Student: The target is a DUF3237 domain-containing protein from unclassified Euryarchaeota. Its site spreads over strands and loops, mixing greasy side chains with polar groups. How does a 93-residue minibinder cover such a surface while making up for the water it displaces?

The target sequence is: MTEEEFLGELAEKTTSVTIREFTPEGVRMSYNLQGTVKGQFDATHMETVDALFKPDGVYEFEARGIDQTRDGDMVLTLAKGTGKMVSPTTIQAEGSVTYQTLSKNLEWLNAAKGRFEGTYDQATGEFIAKVFAQR

The starting binder is: MTAKEAWDMIMGLLASEGPVDYYDMKDALERILNSEQLKPYVDSKLVEKTIDALGEIKEKNGVMISFIFAVNLFTPIFAKLSKGAKEQEAEAQ

A model of the two together, with the target as the first chain:
Amino acid sequence: MTEEEFLGELAEKTTSVTIREFTPEGVRMSYNLQGTVKGQFDATHMETVDALFKPDGVYEFEARGIDQTRDGDMVLTLAKGTGKMVSPTTIQAEGSVTYQTLSKNLEWLNAAKGRFEGTYDQATGEFIAKVFAQR
Amino acid sequence: MTAKEAWDMIMGLLASEGPVDYYDMKDALERILNSEQLKPYVDSKLVEKTIDALGEIKEKNGVMISFIFAVNLFTPIFAKLSKGAKEQEAEAQ
């Protein structure tokens, strides 16, 4: 059995939002967020999230991001997942994440399978998530 | 009001891409909540809870509601209205 290990905590805030499209499947939105990852490595984080807010209250999303460490390492992230609105101000979200990096110290991330779970505060635009990885 | 008219009303509030007046948001939500024509396309419990949440934020942060929060509050309501607008358009054919 492959164990998950705690990779870090993502803490970020929405910097902009765009309503992209109304469709029969729901509302397509794009969110830009910035923040930090702290854990097995520390980095600034930025990402764009494309989300579909479905009429049944399920949120589907895909996110593309960049982690940048103080040492100048860059880690690209690709995430996808789902969320549910548990109140008008709170979305609970979970999903998977994969990584791409040329960093020798972090190259093990290239084979890692990440999982995250977190909470989005719709009133403040803040997202906080815990990220776990299997190597 | 039709689902399209409701959508247009909300987009009008968001047009500046800046802070939105609490009273304008509350009025829009109440008009949506009270529309008989919108009943099949609106989760009344969600709208009521949204009005309550908006009031709590207004008391904490003041009458000008941030653009991001305004968009976030309306988005779940938009999702159902989008379906309703298509259905009402098809029925009018």

Tutor: We can compare mutants one at a time with the baseline, meaning the best design so far. All structures and binding changes here come from a computer model's assessment of each interface, not from measurement.

Student: What does the binder substitution K86F do?

Tutor: Lys86, on helix 4, only grazes target Pro24. With phenylalanine, predicted affinity is much higher, and this mutant becomes the baseline. The ring lies against target Phe22, Thr23 and Pro24, probably burying surface that the flexible, charged lysine leaves exposed.

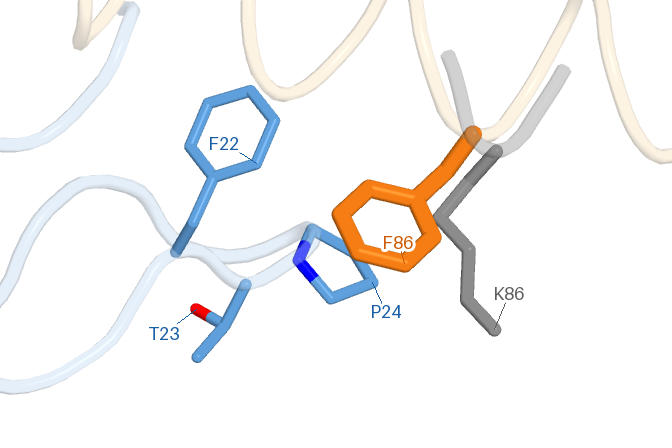
K86F is shown beside target Phe22, Thr23 and Pro24, with the old side chain gray, the new one orange and the target residues blue. Throughout, dashed lines are the polar contacts of just the one model drawn; some don't hold up in repeat predictions, and the text doesn't count them.

Student: And F78Y, on the same helix?

Tutor: Binder Phe78 lightly touches target Ile19, Phe22 and Val27. Predicted affinity is far lower with tyrosine, so phenylalanine stays. The new ring still meets target Ile19 and Phe22, which suggests that the trouble is a hydroxyl placed among nonpolar side chains.

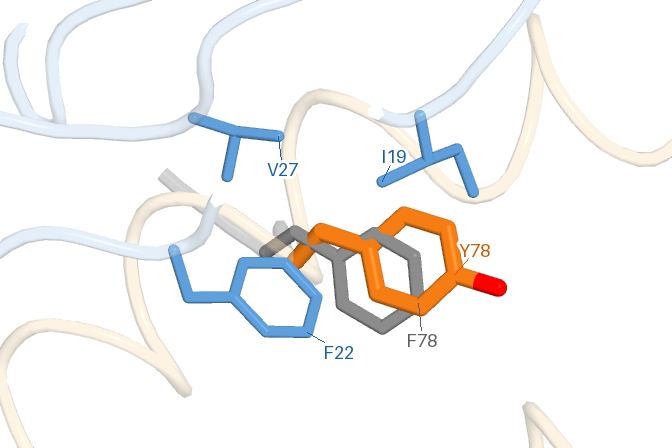
F78Y is shown with target Ile19, Phe22 and Val27.

Student: What about N72A?

Tutor: Binder Asn72 hydrogen-bonds to target Tyr31, Tyr120 and the backbone of Gln122. The mutant has much lower predicted affinity and is set aside. The model cannot place it reliably, so there are no new contacts to describe, but a methyl group cannot supply those bonds.

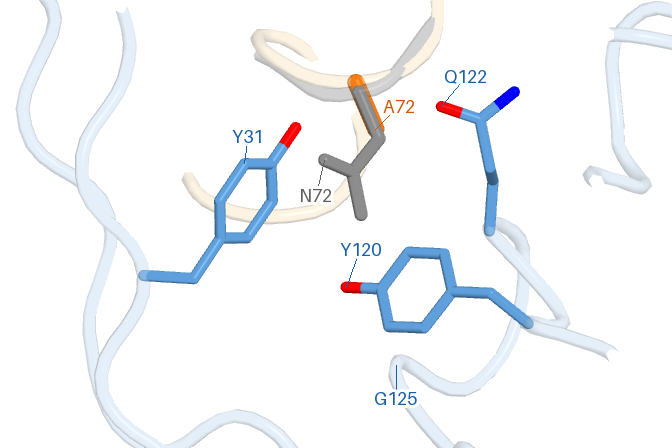
N72A appears with target Tyr31, Tyr120, Gln122 and Gly125.

Student: How do K49E and K80Q fare together?

Tutor: Lys49, on binder helix 3, rests on target Pro88, while Lys80 on helix 4 just brushes target Pro55. Predicted affinity is much higher, and both substitutions join the baseline. Glu49 keeps the Pro88 contact, and Gln80 lies against Pro55 and hydrogen-bonds to its backbone. Binder Ser82 also gains a bond to the backbone of target Gly26. These bonds may help, but neither substitution can be credited alone.

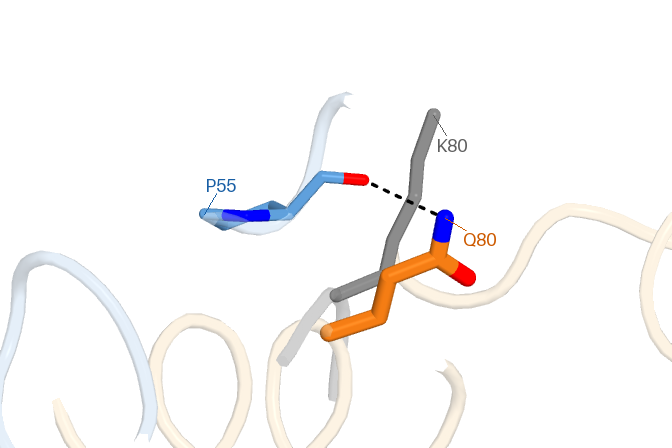
K80Q is shown beside target Pro55.

Student: What does F78Y do on this baseline?

Tutor: Binder Phe78 now sits against target Ile19, Phe22 and Val27. Tyrosine gives lower predicted affinity and is not kept. It reaches the same three residues, so the likely cost is again taking a hydroxyl out of water without giving it a partner.

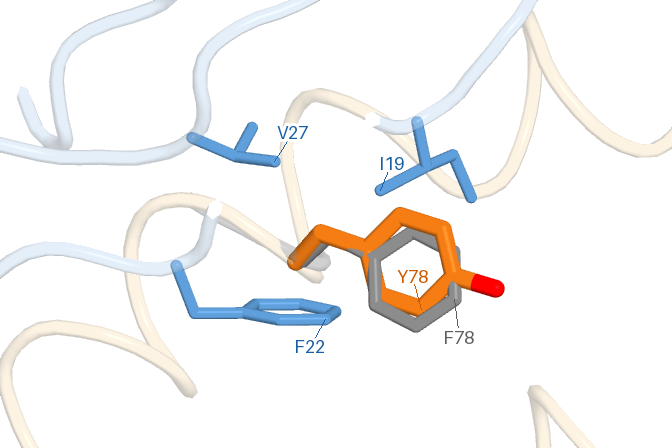
F78Y appears among target Ile19, Phe22 and Val27.

Student: And next door, A79E?

Tutor: Binder Ala79 nestles against target Phe53 and Lys54. Predicted affinity drops sharply, so alanine remains. No dependable bound arrangement emerges for this mutant. Glutamate might seem a match for the lysine, but there may be too little room for a longer, charged side chain.

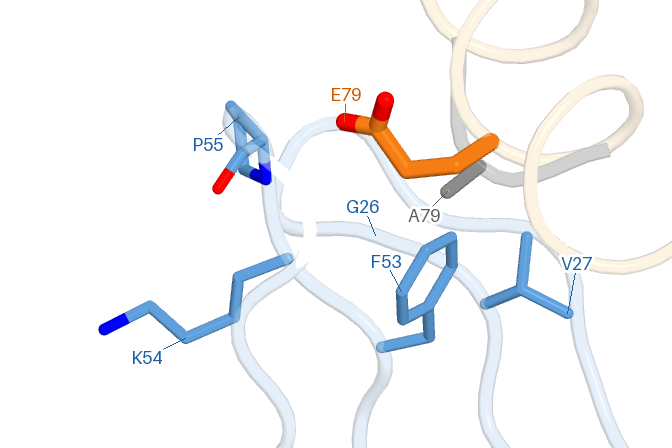
A79E is shown with target Gly26, Val27, Phe53, Lys54 and Pro55.

Student: What happens with F86R?

Tutor: Binder Phe86 covers target Phe22, Thr23 and Pro24. Arginine lowers predicted affinity, and the baseline stands. Of those contacts only Pro24 survives, and binder Ser82 loses its bond to target Gly26. An aromatic ring seems to cover this patch better than a long cationic chain.

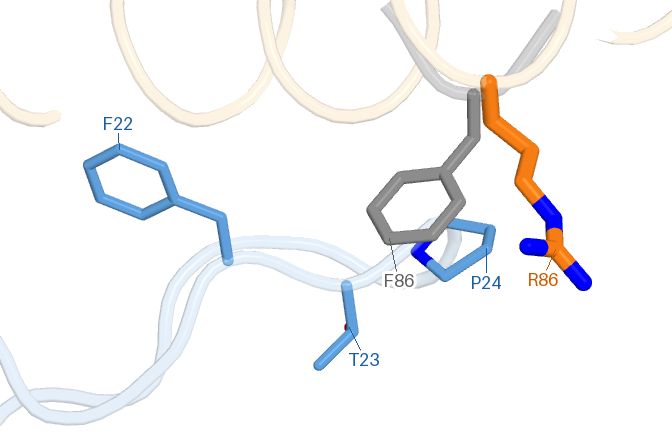
F86R appears beside target Phe22, Thr23 and Pro24.

Student: How about E49D with N72W?

Tutor: Binder Glu49 touches target Pro88, and binder Asn72 bonds to target Tyr120 and the Gln122 backbone. The pair has far lower predicted affinity and is dropped. Asp49 still meets Pro88. Trp72 contacts target Tyr31, Phe53, Ile91, Tyr120 and Gln122, keeping a bond to Tyr120 but not the one to the backbone. Binder Ile57 also leaves target Ala123. The bulky ring may disturb the fit, although the aspartate could share the blame.

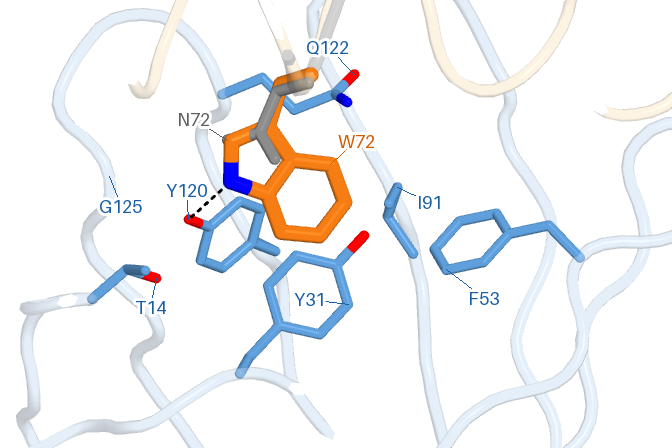
N72W is shown with target Thr14, Tyr31, Phe53, Ile91, Tyr120, Gln122 and Gly125.

Student: What does L73P do?

Tutor: Binder Leu73 makes only glancing contact with target Pro88. Predicted affinity is much lower, so leucine stays. Proline makes the same faint contact, which explains little. Because it lacks a backbone NH, it probably strains helix 4 right beside Asn72.

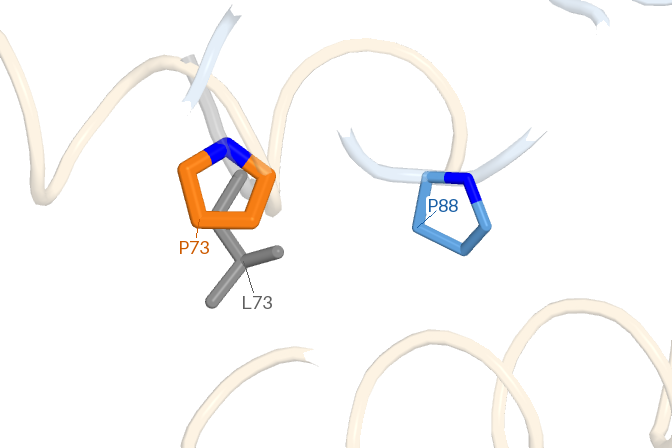
L73P appears near target Pro88.

Student: And F69T?

Tutor: Phe69, on binder helix 4, leans on Gln122 and Ala123 in a target loop. Here predicted affinity is higher, and Thr69 is carried forward. It touches Ala123 and hydrogen-bonds to that residue's backbone, while the backbone of binder Asn72 gains a bond to target Gln122. A small polar side chain seems to suit this loop better than a large ring.

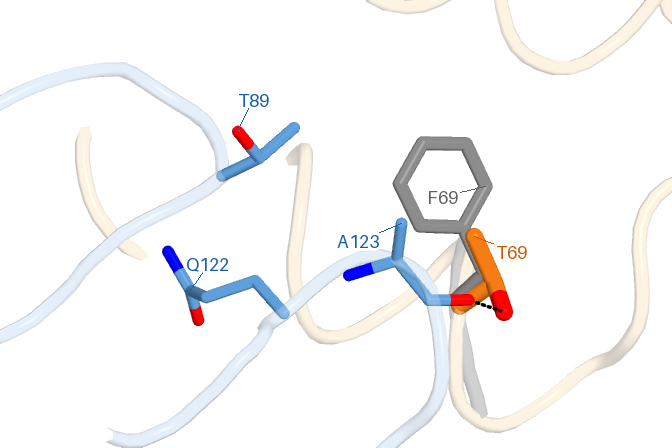
F69T is shown with target Thr89, Gln122 and Ala123.

Student: What about S82A?

Tutor: Binder Ser82 touches target Phe22 and bonds to the backbones of target Thr23 and Gly26. Predicted affinity is essentially unchanged, and the baseline keeps serine. Alanine retains the Phe22 contact without either bond. Perhaps those bonds only just repay the cost of removing water from the hydroxyl.

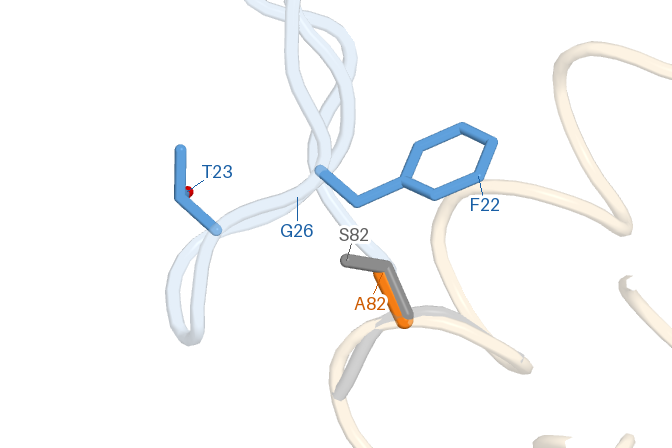
S82A appears with target Phe22, Thr23 and Gly26.

Student: How does L73F compare with the baseline?

Tutor: Binder Leu73 skims target Pro88 and Thr89. The mutant comes out about level in predicted affinity and is not adopted. Phenylalanine settles against target Thr89 and Ala123 with no evident benefit. That tolerance fits the idea that proline's problem lies in the backbone.

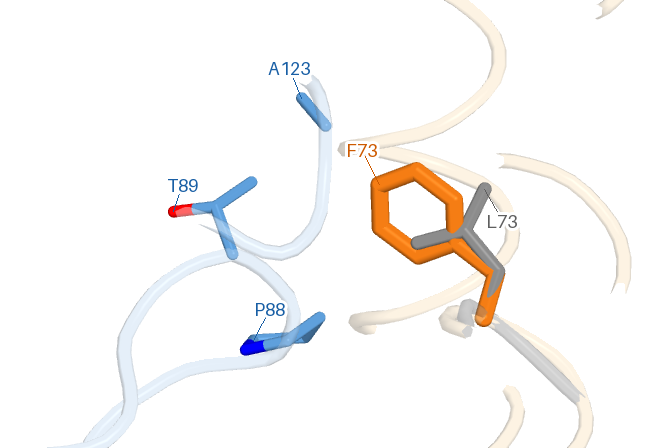
L73F is shown beside target Pro88, Thr89 and Ala123.

Student: And A79Y?

Tutor: Binder Ala79 still sits against target Phe53 and Lys54. With tyrosine, predicted affinity is far lower, so alanine is retained. The ring reaches target Gly26, Val27, Phe53 and Pro55, but binder Met11 loses target Ile19 and binder Leu46 loses target Met85. Binder Asn72 gains a bond to target Tyr31 while its backbone loses the one to target Gln122. As with glutamate, a large side chain here may push the binder out of position.

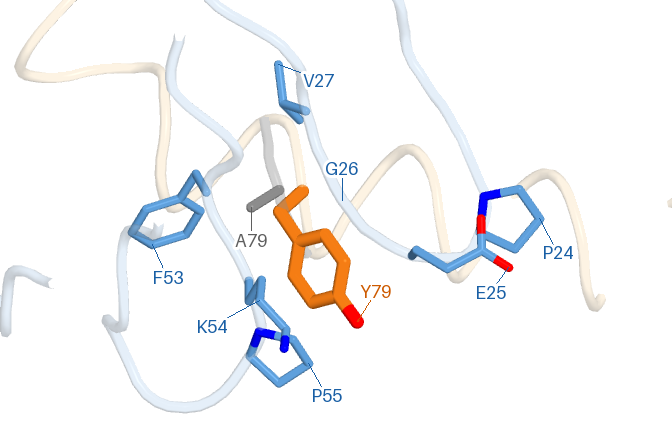
A79Y appears with target Pro24, Glu25, Gly26, Val27, Phe53, Lys54 and Pro55.

Student: What does W7I do, over on helix 1?

Tutor: Binder Trp7 rests against target Phe22. Isoleucine raises predicted affinity and enters the baseline. It keeps that contact, while binder Phe78 gains contact with target Val27 and binder Ser82 with target Gly26, though binder Pro76 leaves target Phe53. The smaller side chain may let helix 4 settle more closely around Phe22.

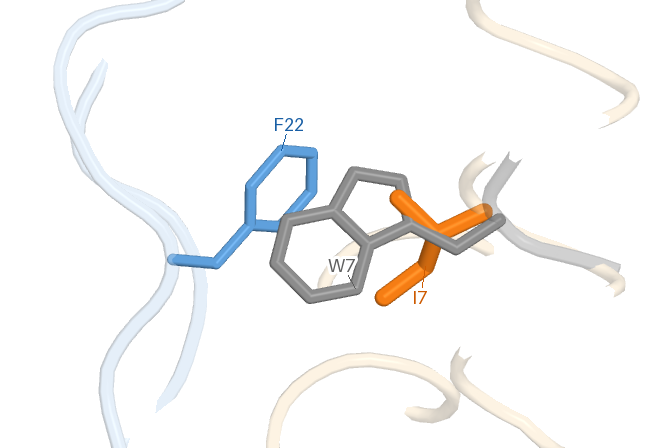
W7I is shown beside target Phe22.

Student: And L14V, on that same helix?

Tutor: Binder Leu14 scarcely reaches target Ile19. Predicted affinity holds steady, and leucine stays. Valine is just as marginal a contact, and although binder Pro76 regains target Phe53, that brings no clear advantage.

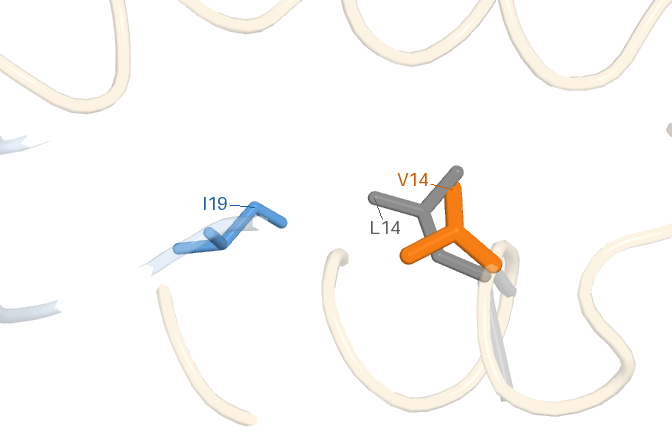
L14V appears near target Ile19.

Student: What about I68V?

Tutor: Ile68, on binder helix 4, lies along target Thr14 and Thr15. There is no real change in predicted affinity, so the baseline is unaltered. Valine keeps Thr14 but not Thr15, and binder Asn72 adds packing against target Tyr120. Isoleucine's extra carbon appears dispensable.

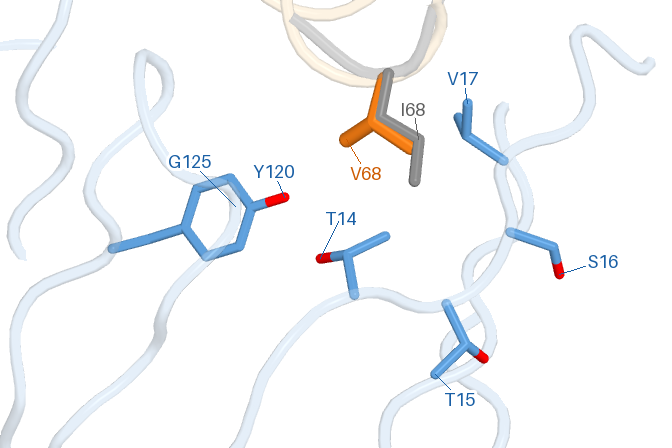
I68V is shown with target Thr14, Thr15, Ser16, Val17, Tyr120 and Gly125.

Student: How do T75R and S82D behave as a pair?

Tutor: Binder Thr75 contacts target Met29 and Phe53. Binder Ser82 touches target Phe22 and Gly26 and bonds to the Thr23 and Gly26 backbones. Predicted affinity is lower, and neither substitution is kept. Arg75 holds the threonine's contacts and adds bonds to target Tyr31 and Gln122. Asp82 touches target Phe22 and Val27 but makes neither backbone bond, and binder Phe78 and Ala79 each lose some packing. Burying charge may outweigh the new bonds, though the two effects cannot be separated.

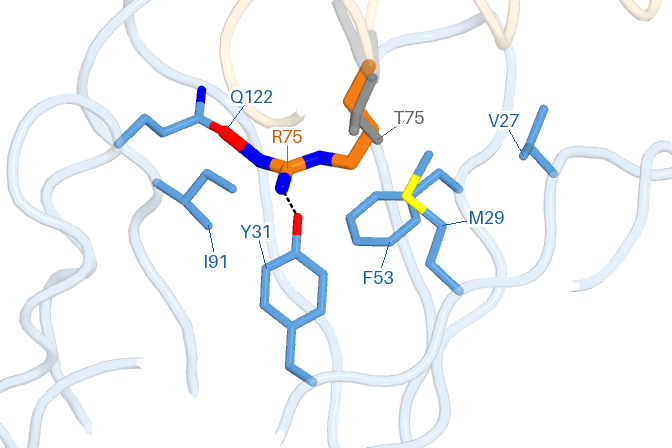
T75R appears with target Val27, Met29, Tyr31, Phe53, Ile91 and Gln122.

Student: And F67L with F86Y?

Tutor: Binder Phe67 meets target Val17, and binder Phe86 spans target Phe22, Thr23 and Pro24. Predicted affinity is about the same, so both phenylalanines remain. Leu67 has no consistent contact with the target, while Tyr86 touches Thr23 and Pro24 and bonds to the Phe22 backbone. Both substitutions could be neutral, or a loss and a gain could cancel.

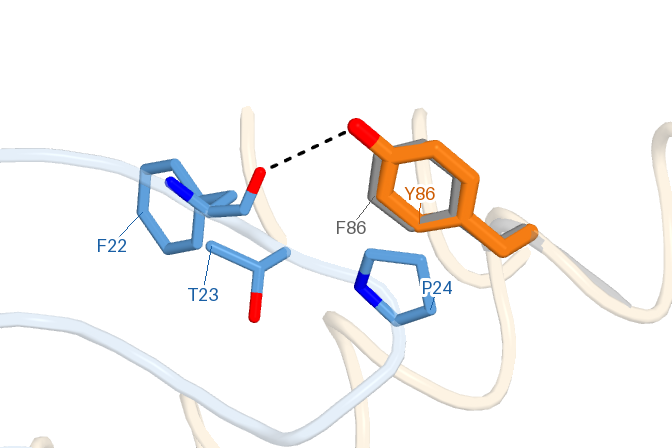
F86Y is shown beside target Phe22, Thr23 and Pro24.

Student: Which design is best overall?

Tutor: It is the one carrying W7I, K49E, F69T, K80Q and K86F. Its predicted affinity is much higher than that of the starting binder, and its interface is modelled with confidence.

Its sequence is: MTAKEAIDMIMGLLASEGPVDYYDMKDALERILNSEQLKPYVDSKLVEETIDALGEIKEKNGVMISFITAVNLFTPIFAQLSKGAFEQEAEAQ

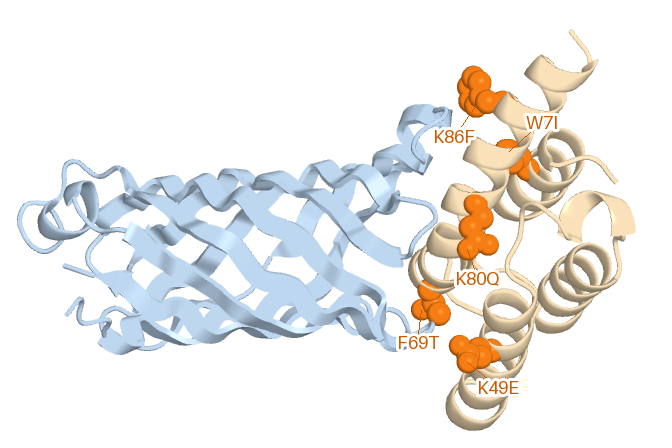
The whole final complex is shown with the target pale blue, the binder pale orange and the side chains that differ from the start as orange spheres.

Student: So what does this target want from a binder?

Tutor: The predictions favor an interface carried by helix 4, with support from helices 1 and 3. Around target Phe22 they favor nonpolar cover: phenylalanine at binder position 78, an aromatic ring at 86, and isoleucine over tryptophan at 7. Near target Tyr120, Gln122 and Ala123 they favor compact hydrogen-bonding side chains, namely binder Asn72 and Thr69. Binder position 79 does best as a small alanine against target Phe53 and Lys54. Binder Glu49 and Gln80, facing target Pro88 and Pro55, are favored as a pair. There is some latitude elsewhere in the binder, with valine tolerated at 14 or 68, phenylalanine at 73 and alanine at 82.

The changes to avoid in the binder are a hydroxyl on the ring at 78, bulk at 79, loss of Asn72, proline at 73, positive charge at 86, and Arg75 combined with Asp82. Extra contacts alone do not ensure higher predicted affinity, because each side chain also has to suit the space and polarity of the patch it faces.